User: One arginine of the phage tail assembly protein from Xanthomonadaceae meets both a framework leucine and a CDR3 glutamate of this nanobody. What surrounds it?

Target: MTELTTIVAAERAIDIKHPATEAAVGLRITLLPDSHPKVRAASRKALNERLMGKGKLTAEKMEQGRMDMLVASVGAWEWKGDLTFHGAKPPLTDDALQKVLKELPWIGEQIDAELGNRAEFFRSADGEDL

Starting nanobody: ELQLVESGGGLVQAGGSLTVSCAASGFTRRFYIDGWSRQAPGKERELVAGIDSFGDIAYADTVKGRFTISRDNAKNTLYLQMNSLKPEDTAMYYCAREFGRFLGGGDPRIYWGQGTQVTVSG

Model: That is target R50, numbering sequentially along each chain rather than by an antibody scheme. It forms a salt bridge with binder E98 and lies against binder L47. The site is mostly helical, mixing exposed hydrophobic residues such as target L51 and M62 with arginines and aspartates. All structures and binding changes here are computational predictions, not observations. Each variant is compared with the parent, the best design up to that point.

User: Binder F31 in CDR1 rests against target D34. Report the expected outcome of F31→R.

Model: Binding is likely comparable, and the parent stays. The arginine forms a salt bridge with target D34, hydrogen-bonds to S73 and touches L115. These gains may only repay the cost of taking a charge out of water.

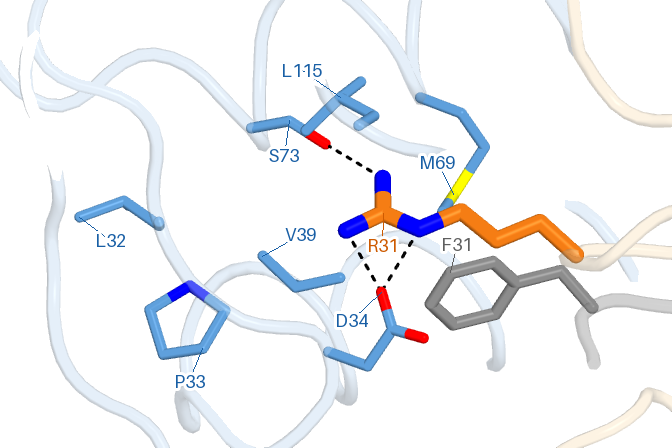
F31→R, with the old side chain gray, the new one orange and target residues, including D34, S73 and L115, blue. Here and below, any dashes link polar atoms that lie close in one sampled model; the text goes by what most predictions agree on, which may be fewer bonds.

User: Binder A58 in CDR2 sits against target L47 and L51. Would binding be better or worse after A58→Y?

Model: Far worse, by prediction, so alanine stays. No reliable bound arrangement emerges, leaving no contacts to interpret. Plausibly the ring cannot fit where a methyl group meets the helix.

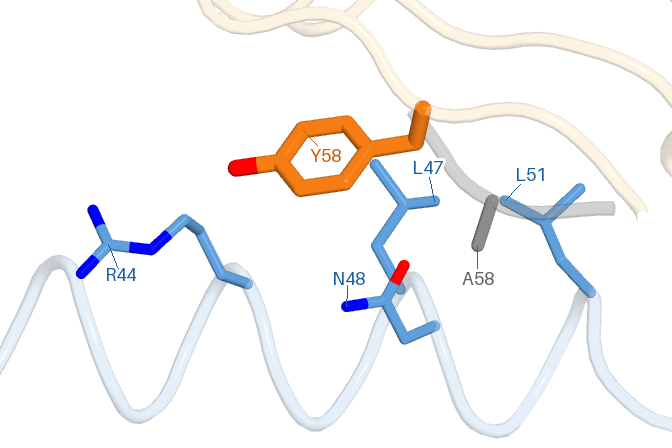
A58→Y beside target R44, L47, N48 and L51.

User: Binder R101 in CDR3 only grazes target D112. Does R101→V compromise recognition?

Model: No, predicted recognition improves, and this variant becomes the parent. Valine lightly touches target M69, L70, D112 and L115. A compact, nonpolar side chain probably suits that largely hydrophobic patch better than a long, charged one.

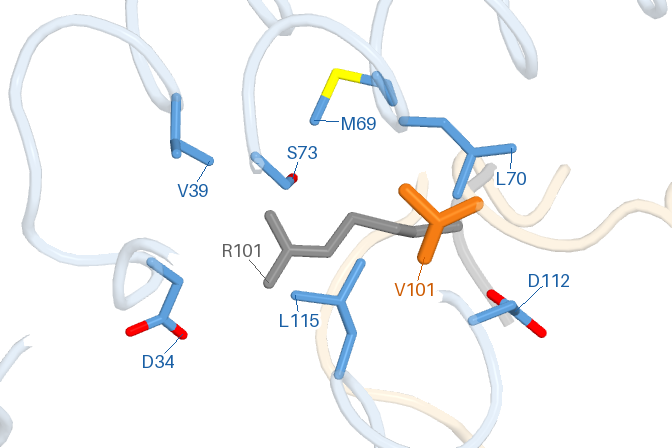
R101→V near target M69, L70, D112 and L115.

User: Binder D52 in CDR2 hydrogen-bonds to target S43 and contacts target L47. In which direction does D52→N push binding?

Model: Nowhere; predicted binding stays put, as does the parent. Asparagine keeps both contacts, although binder D56 loses its salt bridge to target R40. The hydrogen bond apparently needs no negative charge.

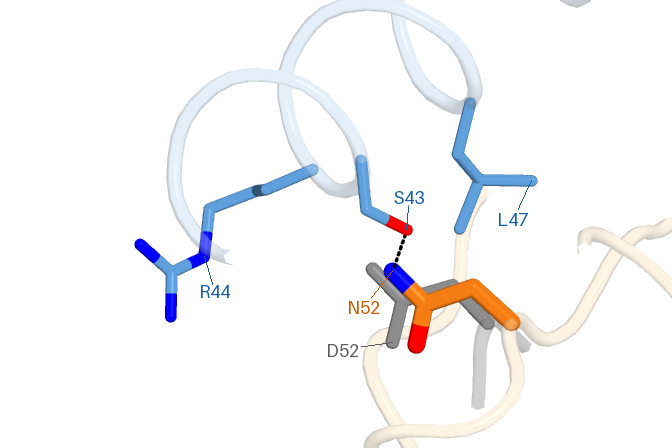
D52→N with target S43, R44 and L47.

User: With V101 in place, binder A58 still meets target L47 and L51. Does the A58→Y variant bind more tightly or more loosely than this parent?

Model: Far more loosely, the prediction says, and the change is dropped. Again the complex cannot be placed with confidence. The valine in CDR3 seemingly cannot offset crowding in CDR2.

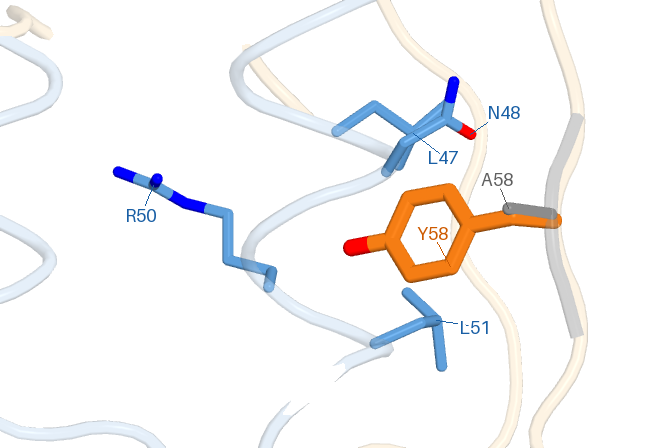
A58→Y laid onto the earlier design's pose, beside target L47, N48, R50 and L51.

User: Binder R29 in CDR1 brushes target D112. Determine whether binding rises after R29→N.

Model: No, modelled binding stays flat, so the parent stands. Asparagine finds no lasting partner. Binder D56 loses its salt bridge to target R44, and binder W112 its contact with target L57. The arginine's faint contact probably contributes little.

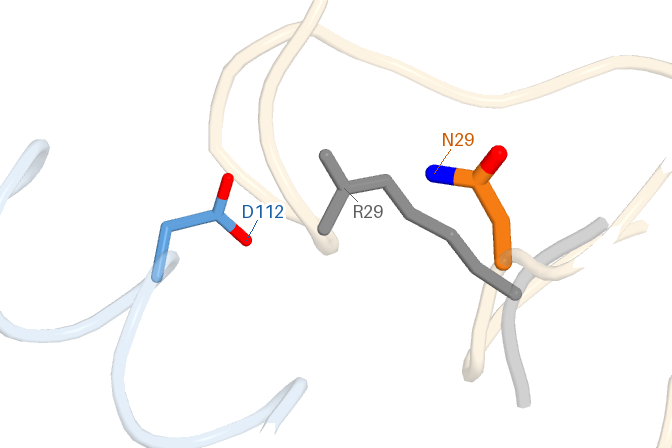
R29→N near target D112.

User: Binder F99 in CDR3 has marginal contact with target R66. Report the expected outcome of F99→M.

Model: Likely comparable to the parent, which is retained. Methionine has no consistent target contact, suggesting that neither side chain does much at the interface. A few contacts elsewhere lapse without evident cost, including the backbone hydrogen bond from binder L47 to target G55.

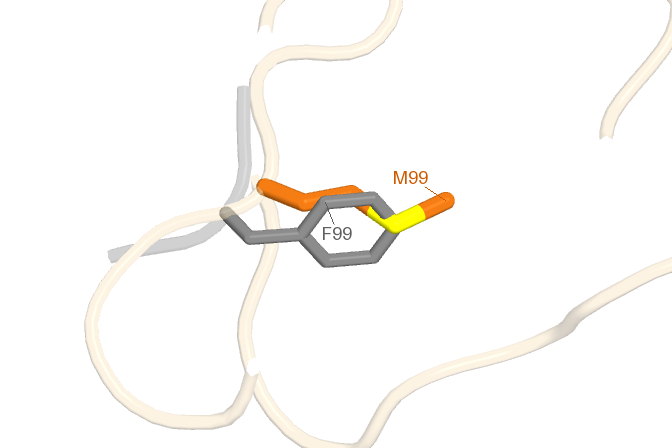
F99→M, with no target residue close enough to draw.

User: Binder F102 in CDR3 leans on target D112 and hydrogen-bonds to it through the backbone. Would binding be better or worse after F102→G?

Model: Better, as computed, so G102 joins V101 in the parent. Glycine keeps the hydrogen bond, and the backbone of binder L103 now also bonds to target D112. Removing the ring may let the loop settle its main chain around that aspartate.

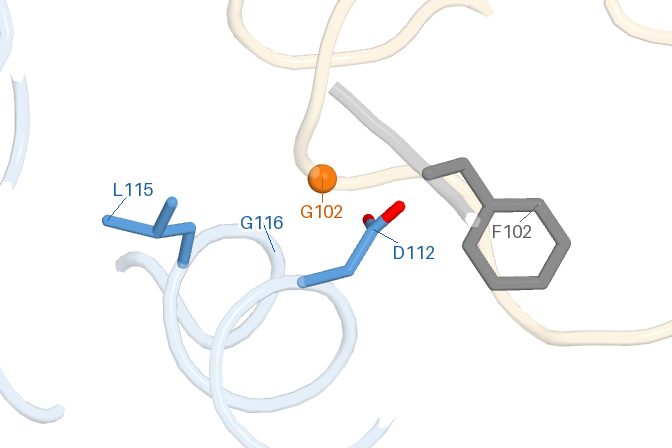
F102→G, with the old binder laid onto the new pose, near target D112, L115 and G116.

User: Binder R109 in CDR3 lies against target R66, putting two positive charges close together. Does R109→Y compromise recognition?

Model: No, predicted recognition is unaffected, and the parent stays. Tyrosine also lies against target R66. Removing the like charge brings no clear gain, so the repulsion may be mild, perhaps screened by water.

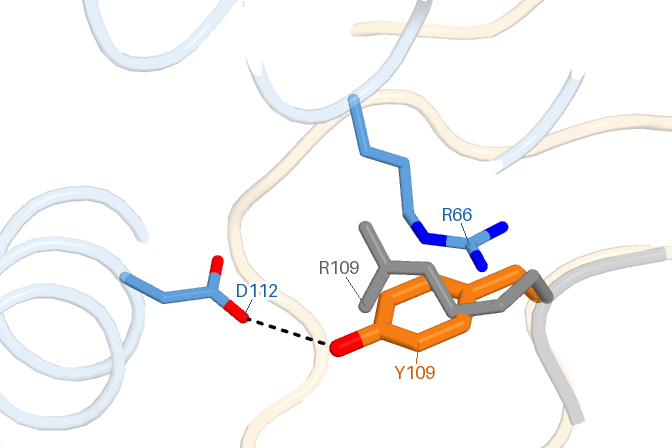
R109→Y with target R66 and D112.

User: Binder R30 in CDR1 forms a salt bridge with target D34, hydrogen-bonds to the L32 backbone and touches P33 and L115. In which direction does R30→P push binding?

Model: Neither way in the model, and the parent is unchanged. Proline meets target R118 instead, while binder Y32 replaces binder F31 against target M69. CDR1 may rearrange enough to compensate for the lost polar contacts.

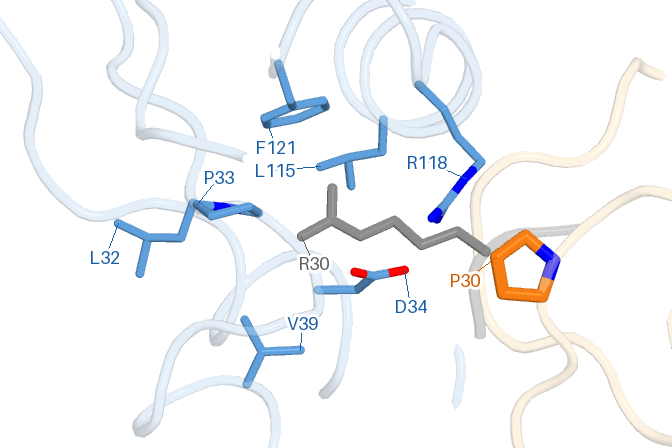
R30→P among target L32, P33, D34, L115 and R118.

User: Binder G50 in CDR2 just reaches target L47 and L51. Does the G50→H variant bind more tightly or more loosely?

Model: More loosely, by prediction, so glycine stays. Histidine presses on target L47 and R50, and other contacts appear, but binder A58 loses target L51. The added bulk may disturb the close fit of CDR2 against the helix.

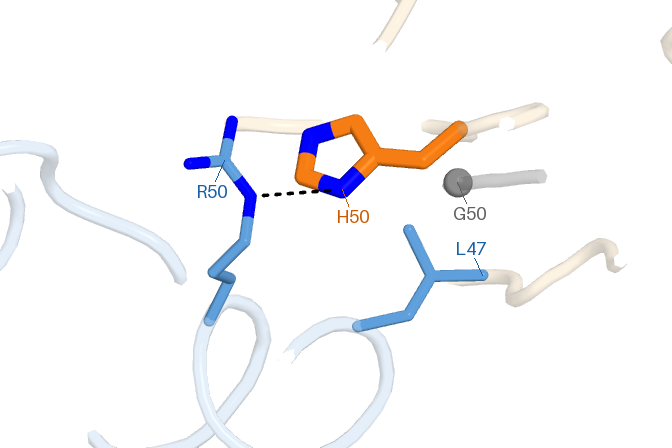
G50→H beside target L47 and R50.

User: In this parent, binder D56 in CDR2 rests against target R44. Determine whether binding rises after D56→E.

Model: No, computed binding falls, and aspartate stays. Glutamate forms a salt bridge with target R44, but the framework loses the salt bridge from binder E44 to target K56 and the backbone hydrogen bond from binder L47 to target G55. The longer side chain may shift the nanobody away from that target loop.

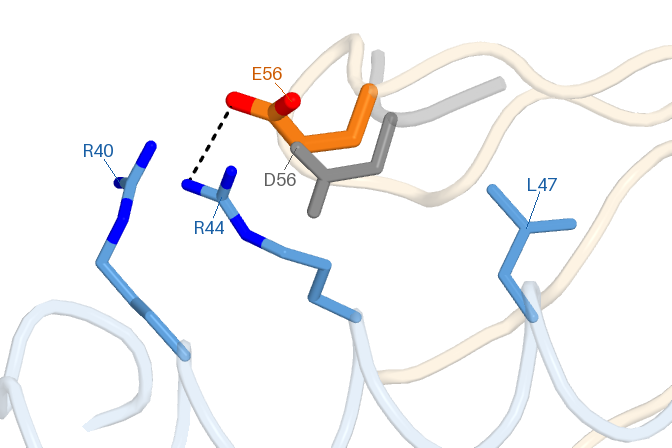
D56→E with target R40, R44 and L47.

User: Binder F54 in CDR2 lies across target D34, R40 and S43. Report the expected outcome of F54→N.

Model: Binding is likely impaired, so the change is discarded. Of those partners asparagine keeps only R40, and CDR1 contacts shuffle. A small amide probably cannot replace the ring's broad packing surface.

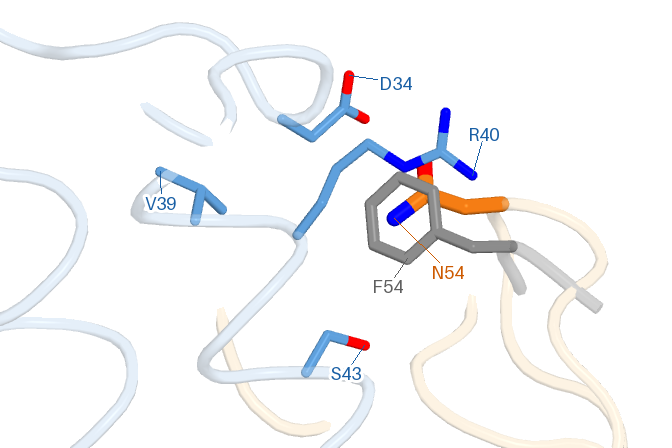
F54→N near target D34, V39, R40 and S43.

User: Binder L103 in CDR3 hydrogen-bonds to target D112 through its backbone. Would binding be better or worse after L103→G?

Model: Neither; it is expected to be similar, and the parent stays. Glycine makes the same bond, suggesting that the main chain matters more here than the side chain.

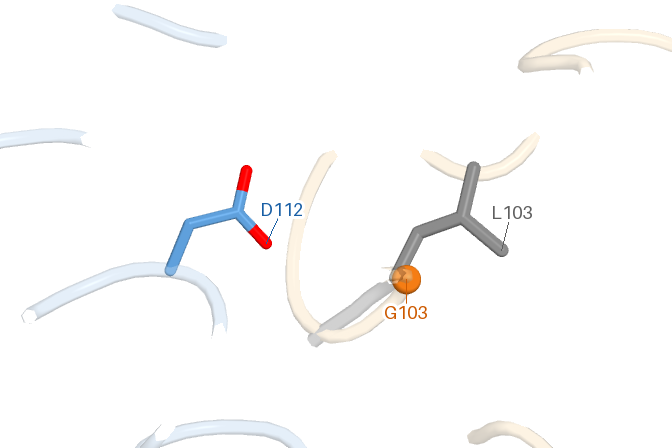
L103→G beside target D112.

User: Binder A58 in CDR2 remains against target L47 and L51. Does A58→L compromise recognition?

Model: Yes, predicted recognition suffers badly, and alanine is kept. Leucine holds both contacts and adds target N48, but binder L47 loses its backbone bond to target G55, and binder E98 leaves target M62. As with tyrosine, size is the likely problem: even a hydrophobic side chain can wedge two surfaces apart.

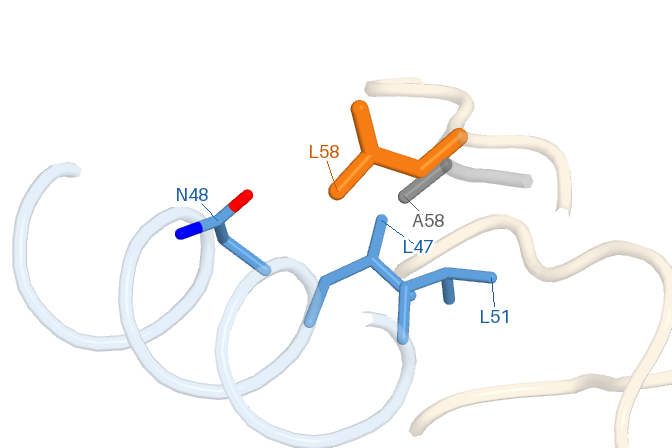
A58→L against target L47, N48 and L51.

User: Binder R109 still sits against the like-charged target R66. In which direction does R109→W push binding?

Model: Predicted binding holds level, so arginine stays. Tryptophan only skims target M62 and R66. Binder G104 gains a backbone bond to target D112, while binder R30 loses its salt bridge to target D34. Together with tyrosine, this suggests a position tolerant of different large side chains.

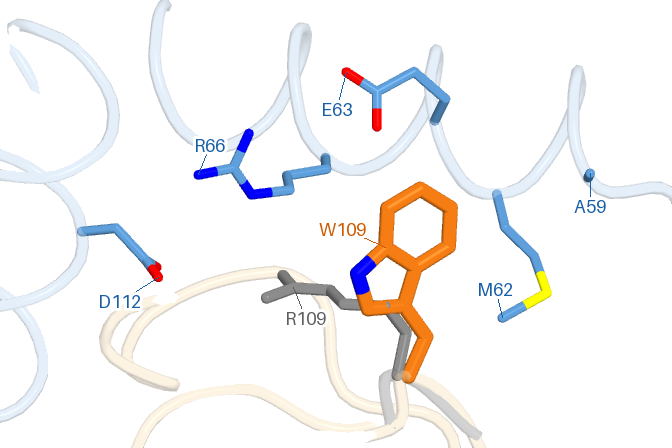
R109→W near target M62, E63 and R66.

User: Binder G100 in CDR3 makes faint contact with target R66 and D112. Does the G100→L variant bind more tightly or more loosely?

Model: Far more tightly, by prediction, and it becomes the parent. Leucine nestles against target S43, A46 and M69, and binder V101 settles onto target D112. The leucine probably fills a space that glycine leaves empty, burying nonpolar surface.

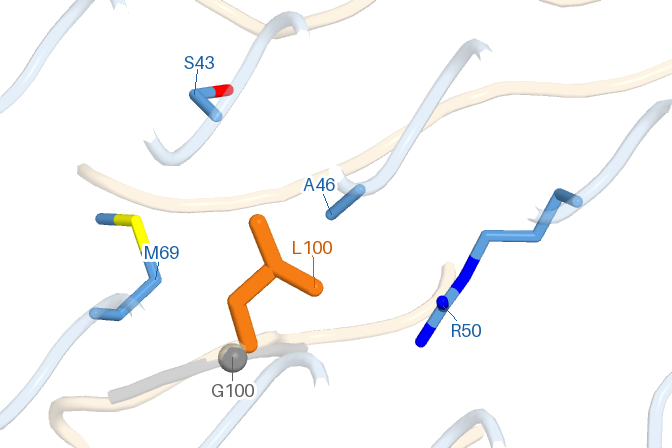
G100→L among target S43, A46, R50 and M69.

User: Which design is best overall?

Model: The one carrying G100→L/R101→V/F102→G. It is predicted to bind far better than the start, with a confidently modelled interface.

Final nanobody: ELQLVESGGGLVQAGGSLTVSCAASGFTRRFYIDGWSRQAPGKERELVAGIDSFGDIAYADTVKGRFTISRDNAKNTLYLQMNSLKPEDTAMYYCAREFLVGLGGGDPRIYWGQGTQVTVSG

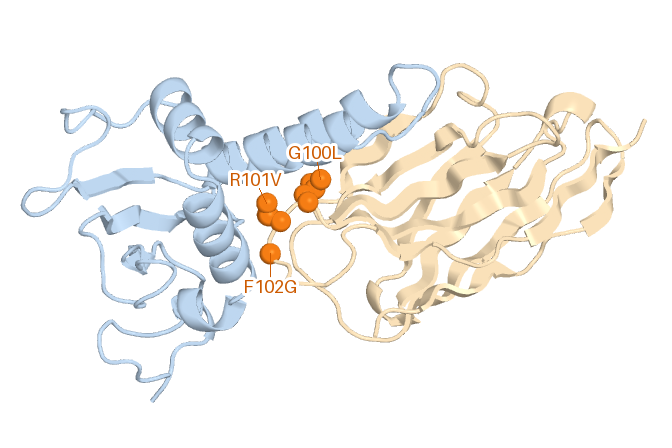
The whole final complex, with the target pale blue, the binder pale orange and the side chains changed by G100→L/R101→V/F102→G as orange spheres.

User: What does this target want from a binder?

Model: The predictions favor aliphatic side chains in CDR3: leucine at binder position 100 against target A46 and M69, and valine at 101 against target M69, L70 and L115. Next comes glycine at 102, with the backbone there and at 103 bonding to target D112.

In the binder's CDR2, they favor an aromatic ring at 54, aspartate over glutamate at 56, a hydrogen-bonding side chain at 52, and very small residues at 50 and 58. Binder E98 pairs with target R50, and framework E44 and L47 hold the target loop at G55 and K56, though no variant tests those binder positions directly. Binder positions 29, 30, 31, 99, 103 and 109 tolerate the changes tried without gaining from them.

The predictions argue against adding bulk at binder 50 or 58, trading the ring at 54 for a small polar group, or gaining a local contact at the expense of the framework's hold on the target loop.